Side-chain swaps in a minibinder for a YcfA family protein

Our target is a YcfA family protein, with this sequence: MDKIPSISGKDLCSVLEKDGFKLVRQTGSHKIYQKLTEEGNITIPVPVHSNKLLKKGTLHNILKKAGISKERLKFLLTLLFG

We start from this 67-residue minibinder: MSERTVSILLSIAKIILMILFEQKERQAGQATQQEREEVEELIEIARMLISILARELRRLRRRRRAQ

All structures and outcomes here are computed rather than measured, so real binding may differ.

Design 1. We begin with E25D. Glu25, on the binder's first helix, forms a salt bridge with the target's Arg72. The predicted effect is negative, so the starting design remains the current lead. The calculation cannot place this variant reliably, which leaves us no new contacts to read. Aspartate keeps the charge but is one methylene shorter, so the likely lesson is that reaching Arg72 takes length as well as charge.

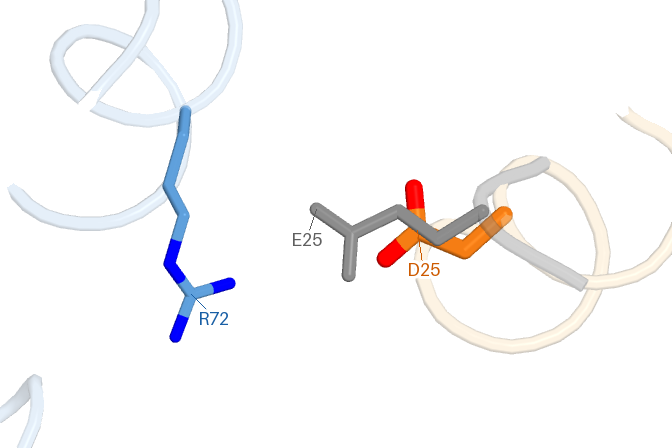
E25D beside the target's Arg72, with the old side chain in gray, the new one in orange and the target in blue. These views use one predicted model apiece and draw its polar contacts as dashes; the discussion ignores those that don't recur across predictions.

Design 2. Here we pair K24T with A54L. The binder's Lys24 only grazes the target's Glu71, and Ala54, on the binder's second helix, just brushes the target's Gly82. The pair scores below the current lead, and its position on the target is uncertain. Threonine may weaken the helix, or leucine may crowd a spot that suits alanine, but such light contacts offer little explanation.

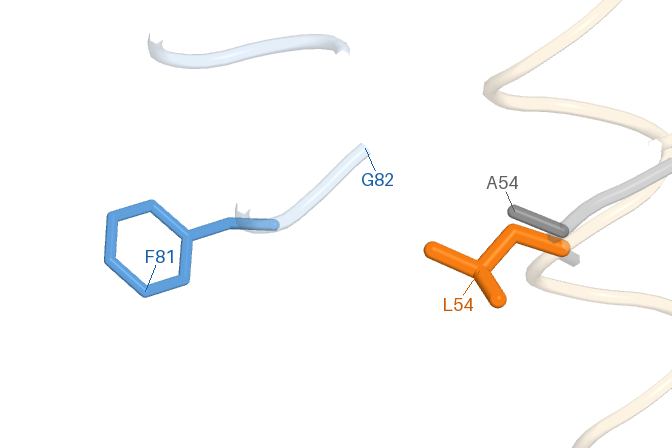
A54L with the target's Phe81 and Gly82.

Design 3. Now take K14Y and M18V. The binder's Lys14 hydrogen-bonds to the target backbone at Leu79 and Gly82, and both it and the binder's Met18 rest against that leucine. The calculation disfavors this design and gives no dependable arrangement for it. Tyrosine lacks lysine's flexible, charged tip, and valine is shorter than methionine, so either could loosen the hold around Leu79.

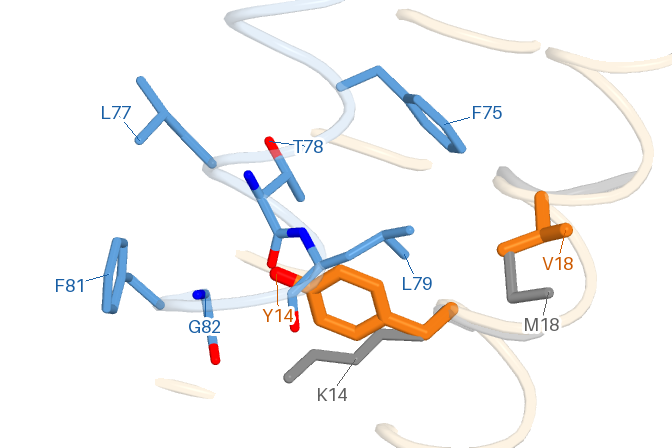
K14Y and M18V laid onto the earlier design's pose, with the target's Phe75, Leu77, Thr78, Leu79, Phe81 and Gly82.

Design 4. This one combines F21S with E25D. The binder's Phe21 lies against the target's Glu71, Arg72 and Phe75, and its Glu25 pairs with the same arginine. We get a predicted loss, with no trustworthy contacts. Serine presumably leaves bare the surface that the ring covers, but E25D is already disfavored alone, so we cannot tell what serine adds.

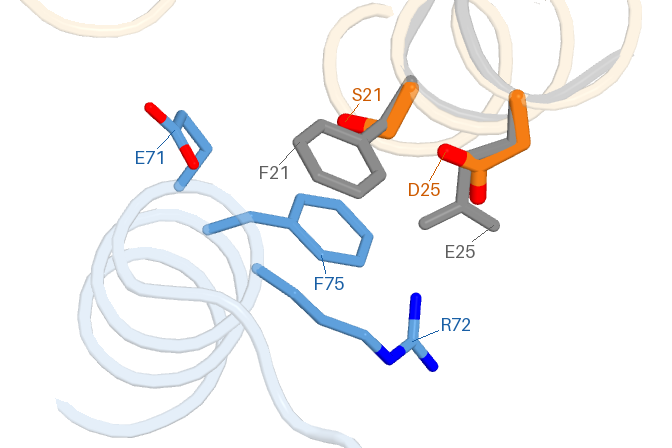
F21S and E25D superimposed on the earlier pose, with the target's Glu71, Arg72 and Phe75.

Design 5. Next come M18R and F21H. In the current lead, Met18 touches the target's Leu79, while Phe21 covers the target's Glu71, Arg72 and Phe75. Together the swaps are expected to reduce affinity, and the binder's placement becomes unclear. Both put polar groups against a largely greasy patch, which may make it more costly to bury.

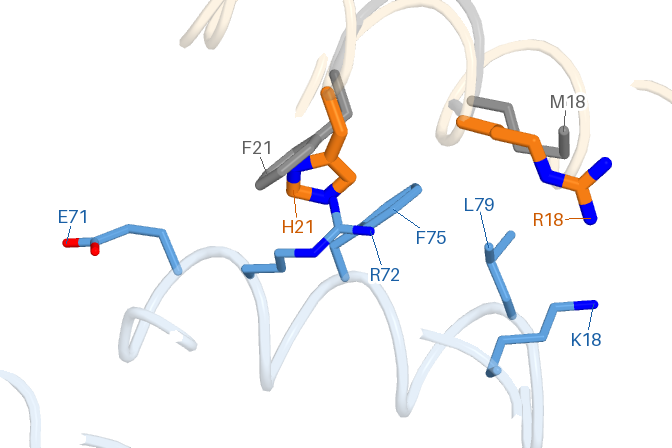
F21H and M18R laid onto the earlier pose, with the target's Lys18, Glu71, Arg72, Phe75 and Leu79.

Design 6. We make three swaps at once: K14S, E25Y and A54L. On the binder, Lys14 bonds to the backbone of the target's Leu79 and Gly82, Glu25 pairs with the target's Arg72, and Ala54 skims that glycine. The design scores below the current lead, without a well-defined complex. Serine is probably too short for lysine's hydrogen bonds, and tyrosine cannot form a salt bridge, so polar links at both ends of the site may be gone.

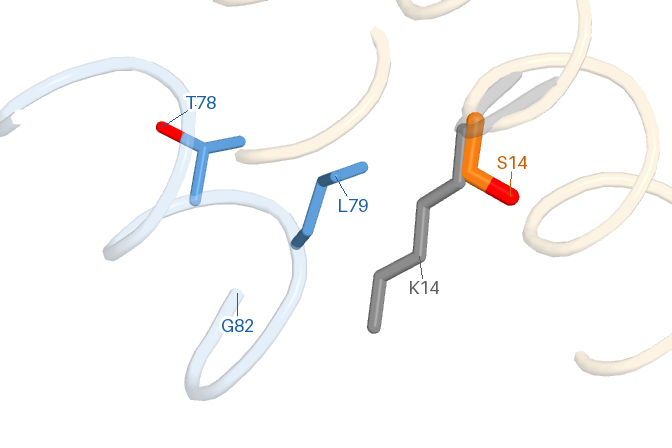
K14S overlaid on the earlier pose, with the target's Thr78, Leu79 and Gly82.

Design 7. Consider K14Q by itself. The binder's lysine leans on the target's Leu79 and donates hydrogen bonds to the backbone there and at Gly82. The result is a predicted loss, and this time we can assign it to position 14. We have no reliable view of the glutamine's contacts. It can also donate hydrogen bonds, so I infer that lysine's longer reach or its positive charge matters.

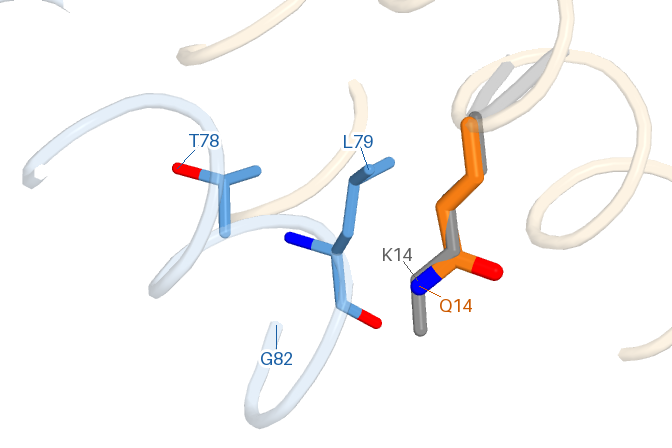
K14Q laid onto the earlier pose, beside the target's Thr78, Leu79 and Gly82.

Design 8. Now L17N joins A54L. The binder's Leu17 nestles against the target's Phe75 and Thr78, while its Ala54 makes only glancing contact with the target's Gly82. The predicted effect is negative, and the docking is unresolved. Asparagine is polar and a poor helix former, so it plausibly suits this spot badly. However, every design containing A54L has been disfavored, and that swap may contribute.

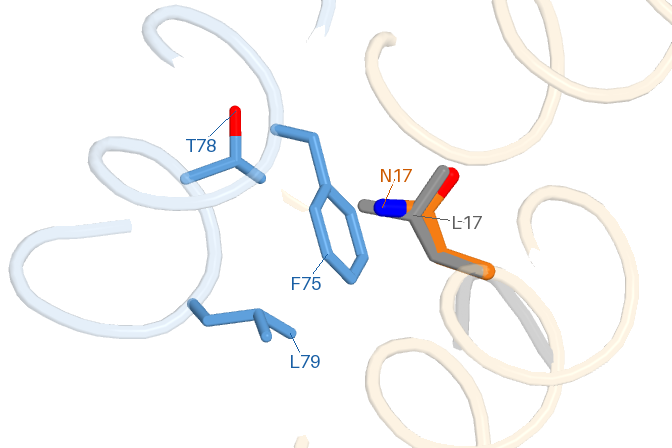
L17N superimposed on the earlier pose, with the target's Phe75, Thr78 and Leu79.

Design 9. Here the swaps are K14W and F21I. They replace the lysine that bonds to the backbone of the target's Leu79 and Gly82, and the ring that meets its Glu71, Arg72 and Phe75. This combination is disfavored by the calculation, which settles on no convincing fit. Tryptophan may be unable to reproduce lysine's hydrogen bonds, and isoleucine offers no flat aromatic face.

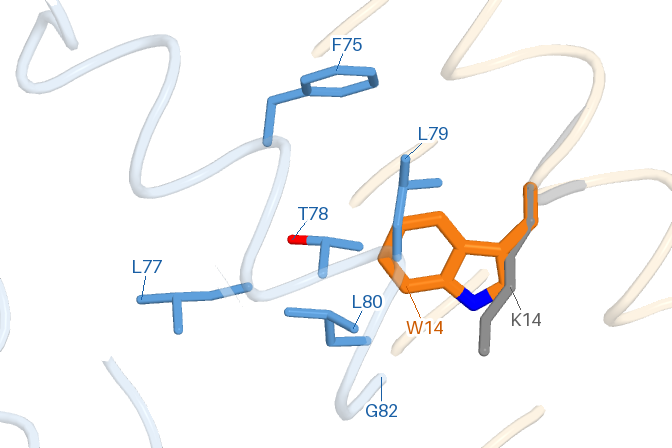
K14W overlaid on the earlier pose, with the target's Phe75, Leu77, Thr78, Leu79, Leu80 and Gly82.

Design 10. We turn to L10M with E25W. The binder's Leu10 is only just in contact with the target's Gly82, and its Glu25 supplies the salt bridge to the target's Arg72. Affinity is expected to fall, and the new contacts are too uncertain to describe. Losing the charge pair seems the likelier cause, given E25D, though we cannot rule out the methionine.

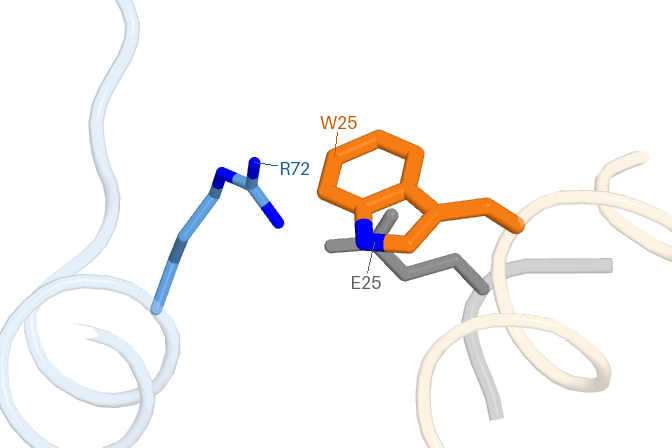
E25W beside the target's Arg72.

Design 11. This design carries L17E, F21A and E25L, along one face of the binder's first helix. On the target, the old leucine touches Phe75 and Thr78, the phenylalanine touches Glu71, Arg72 and Phe75, and the glutamate pairs with Arg72. It scores below the current lead and cannot be positioned with confidence. A charge beside Phe75, a missing ring and a lost salt bridge could each play a part.

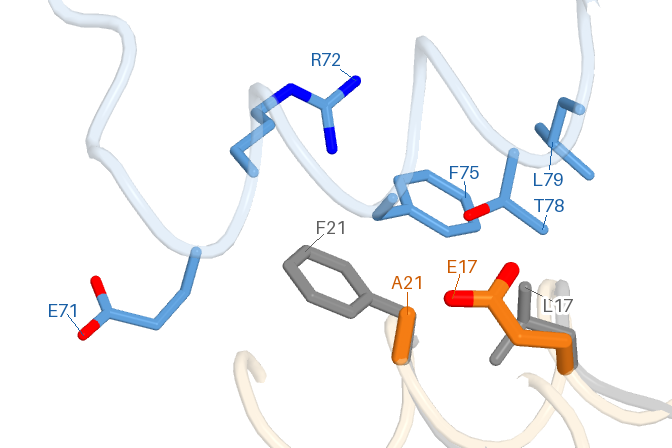
F21A and L17E laid onto the earlier pose, with the target's Glu71, Arg72, Phe75, Thr78 and Leu79.

Design 12. Now we try L17N with F21G. The two original binder residues share the target's Phe75, with the leucine also reaching its Thr78 and the ring its Glu71 and Arg72. The calculation returns a loss and leaves the binding geometry in doubt. Much of the nonpolar cover for Phe75 is presumably gone, and glycine may also loosen the helix.

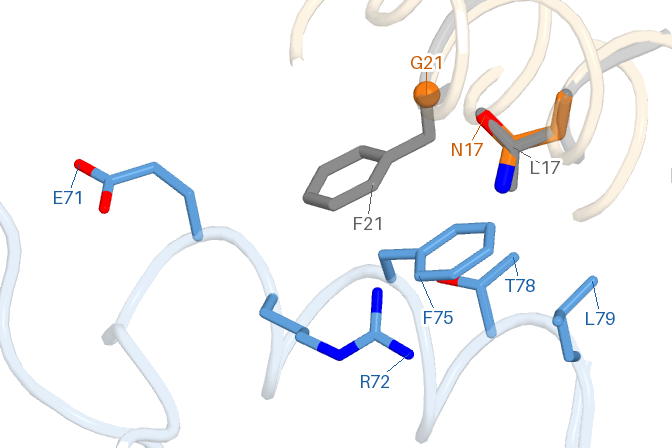
F21G and L17N superimposed on the earlier pose, with the target's Glu71, Arg72, Phe75, Thr78 and Leu79.

Design 13. Here L17E and F21A come with I50L. The binder's Leu17 and Phe21 flank the target's Phe75, and Ile50 reaches from the binder's second helix to the target's Thr78 and Gly82. The predicted effect is negative, with no dependable pose. I suspect the drastic changes around Phe75 more than the conservative I50L, but nothing here separates them.

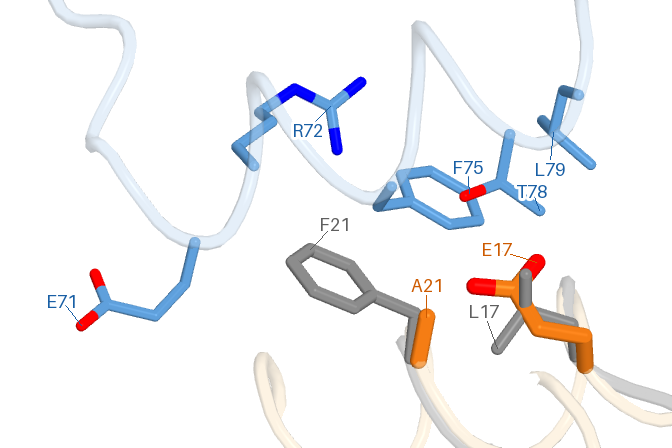
F21A and L17E overlaid on the earlier pose, near the target's Glu71, Arg72, Phe75, Thr78 and Leu79.

Design 14. Take F21Y together with E25G. Both original binder residues engage the target's Arg72, and the ring also contacts its Glu71 and Phe75. The pair is disfavored, and the modelled complex is unreliable. Glycine removes the salt bridge and tends to destabilize helices, which could be enough to explain the loss. Whether tyrosine alone would be tolerated stays open.

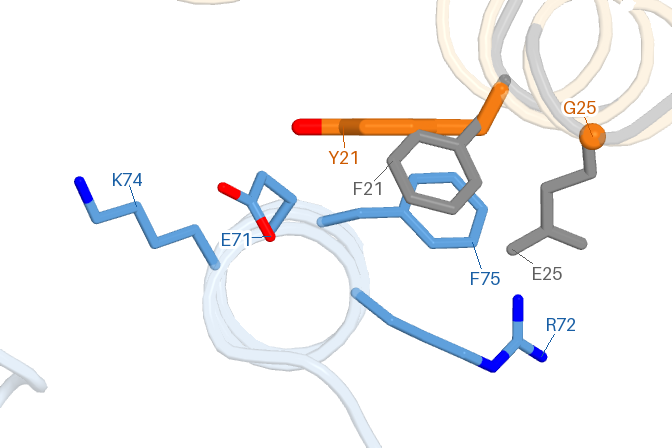
F21Y and E25G laid onto the earlier pose, with the target's Glu71, Arg72, Lys74 and Phe75.

Design 15. We introduce two leucines, K14L and F21L. The binder's Lys14 holds the target backbone at Leu79 and Gly82, and its Phe21 sits against the target's Glu71, Arg72 and Phe75. These swaps are expected to reduce affinity, so the starting design is still the current lead. No clear placement emerges. Leucine's side chain has neither a hydrogen-bond donor nor a ring, which suggests that greasiness alone cannot serve at both positions.

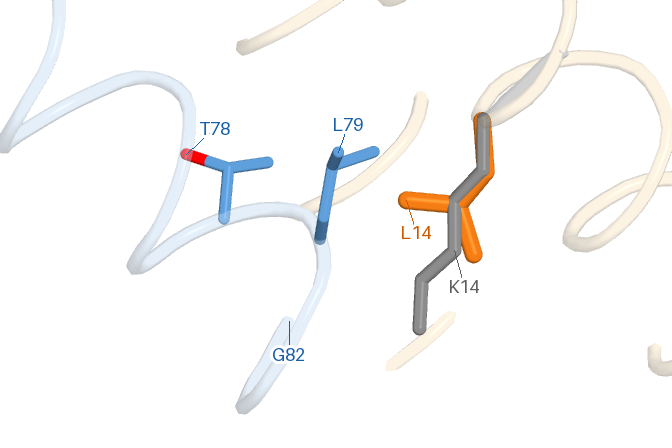
K14L superimposed on the earlier pose, with the target's Thr78, Leu79 and Gly82.

Design 16. Next are S11A, on the binder's first helix, and E41R, on its second. Neither original residue makes a consistent contact with the target. The design scores above the current lead, and we carry both swaps forward. Ala11 and Arg41 have no lasting target partners either, so contacts do not explain the gain. Alanine might steady the helix, but we cannot credit either swap alone.

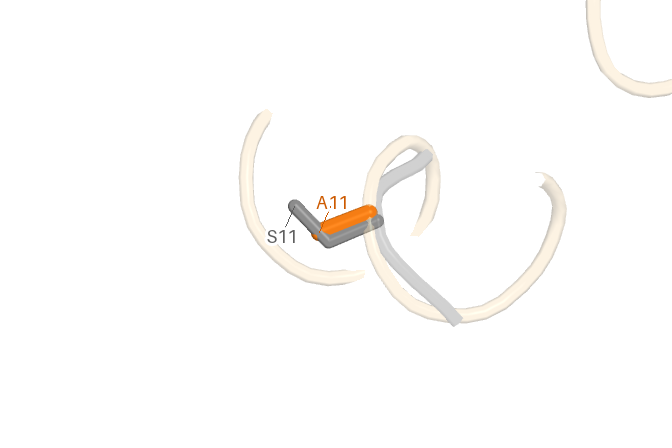
S11A on the binder, with no target residue close enough to be drawn.

Design 17. To that design we add E22R, Q23R and E37R. The binder's Glu22 and Gln23 lie on the first helix and its Glu37 on the second, and none regularly touches the target. The predicted effect is positive, making this the current lead. The new arginines also form no persistent contact with the target. The binder's surface becomes more positive, but the interface gives us no evident reason for the result.

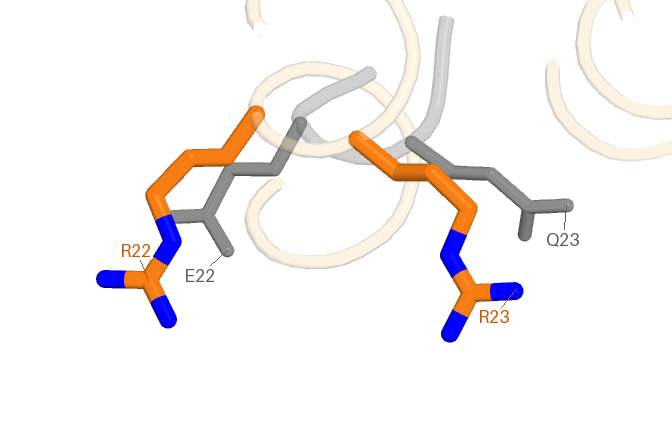
E22R and Q23R on the binder, with no target residue near enough to be drawn.

Design 18. Now we make the single swap F21W. The binder's phenylalanine rests on the target's Glu71, Arg72 and Phe75. The predicted gain is large, and this design becomes the current lead. Trp21 meets the same partners, so its broader ring probably covers Phe75 and the carbon stems of the charged side chains more fully. Nearby contacts shift too: the binder's Leu17 picks up the target's Leu79, and the binder's Arg47 now lies against the target's Lys74. Meanwhile, the binder's Met18 gives up a contact with the target's Phe75. A small resettling of the helices may therefore contribute.

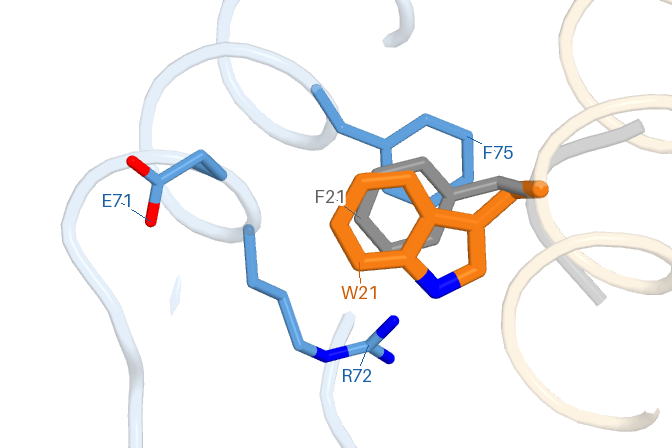
F21W with the target's Glu71, Arg72 and Phe75.

Design 19. Here we combine S7A, Q30R and R47P. The binder's Ser7, on the first helix, and Gln30, in the loop, have no stable target contacts. Its Arg47, on the second helix, presses against the target's Lys74 and Thr78 and hydrogen-bonds to that threonine. The design scores far below the current lead, so none of these swaps is kept. Its position on the target is uncertain. Proline is the likeliest cause, since it removes arginine's long side chain and can kink a helix, although it is not tested alone.

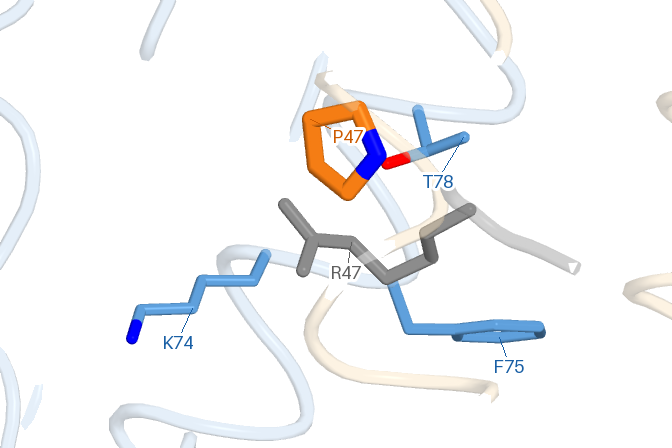
R47P laid onto the earlier pose, with the target's Lys74, Phe75 and Thr78.

The best design overall is design 18, which carries S11A, F21W, E22R, Q23R, E37R and E41R. It scores far above the starting design, and its interface is predicted with confidence.

Here is its sequence: MSERTVSILLAIAKIILMILWRRKERQAGQATQQERREVERLIEIARMLISILARELRRLRRRRRAQ

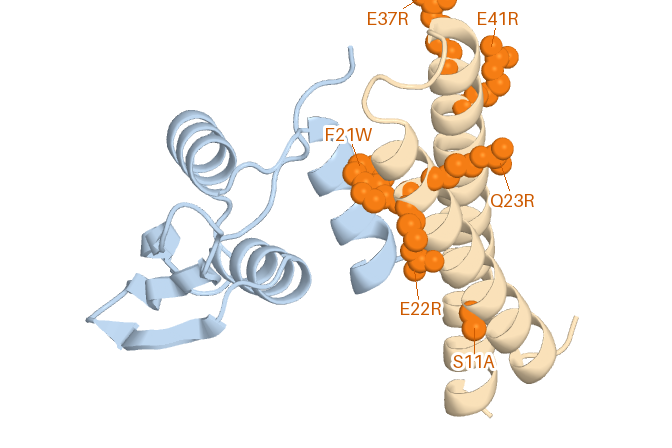
The whole final complex, with the target in pale blue, the binder in pale orange and the side chains that differ from the start as orange spheres.

So what does this target want from a binder? The predictions favor nonpolar cover for its mostly helical stretch from Glu71 to Gly82, with polar links at either end. At binder position 21 they favor a large aromatic ring, with tryptophan well ahead of phenylalanine against the target's Glu71, Arg72 and Phe75. Single swaps also support lysine over glutamine at position 14, bonding to the target backbone at Leu79 and Gly82, and glutamate over aspartate at position 25, reaching the target's Arg72.

The evidence elsewhere is softer, because those swaps come in groups. The favored binder keeps hydrophobic Leu17 and Met18 over the patch formed by the target's Phe75, Thr78 and Leu79. Its second helix offers the long, hydrogen-bonding Arg47 to the target's Lys74 and Thr78, the nonpolar Ile50 to the target's Thr78 and Gly82, and the small Ala54 to that same glycine.

The calculation disfavors designs that shrink the hydrophobic center or make it polar, replace the binder's Lys14 or Glu25, or put proline at position 47. It favors the grouped alanine and arginine swaps outside the contact surface, for reasons the contacts do not reveal.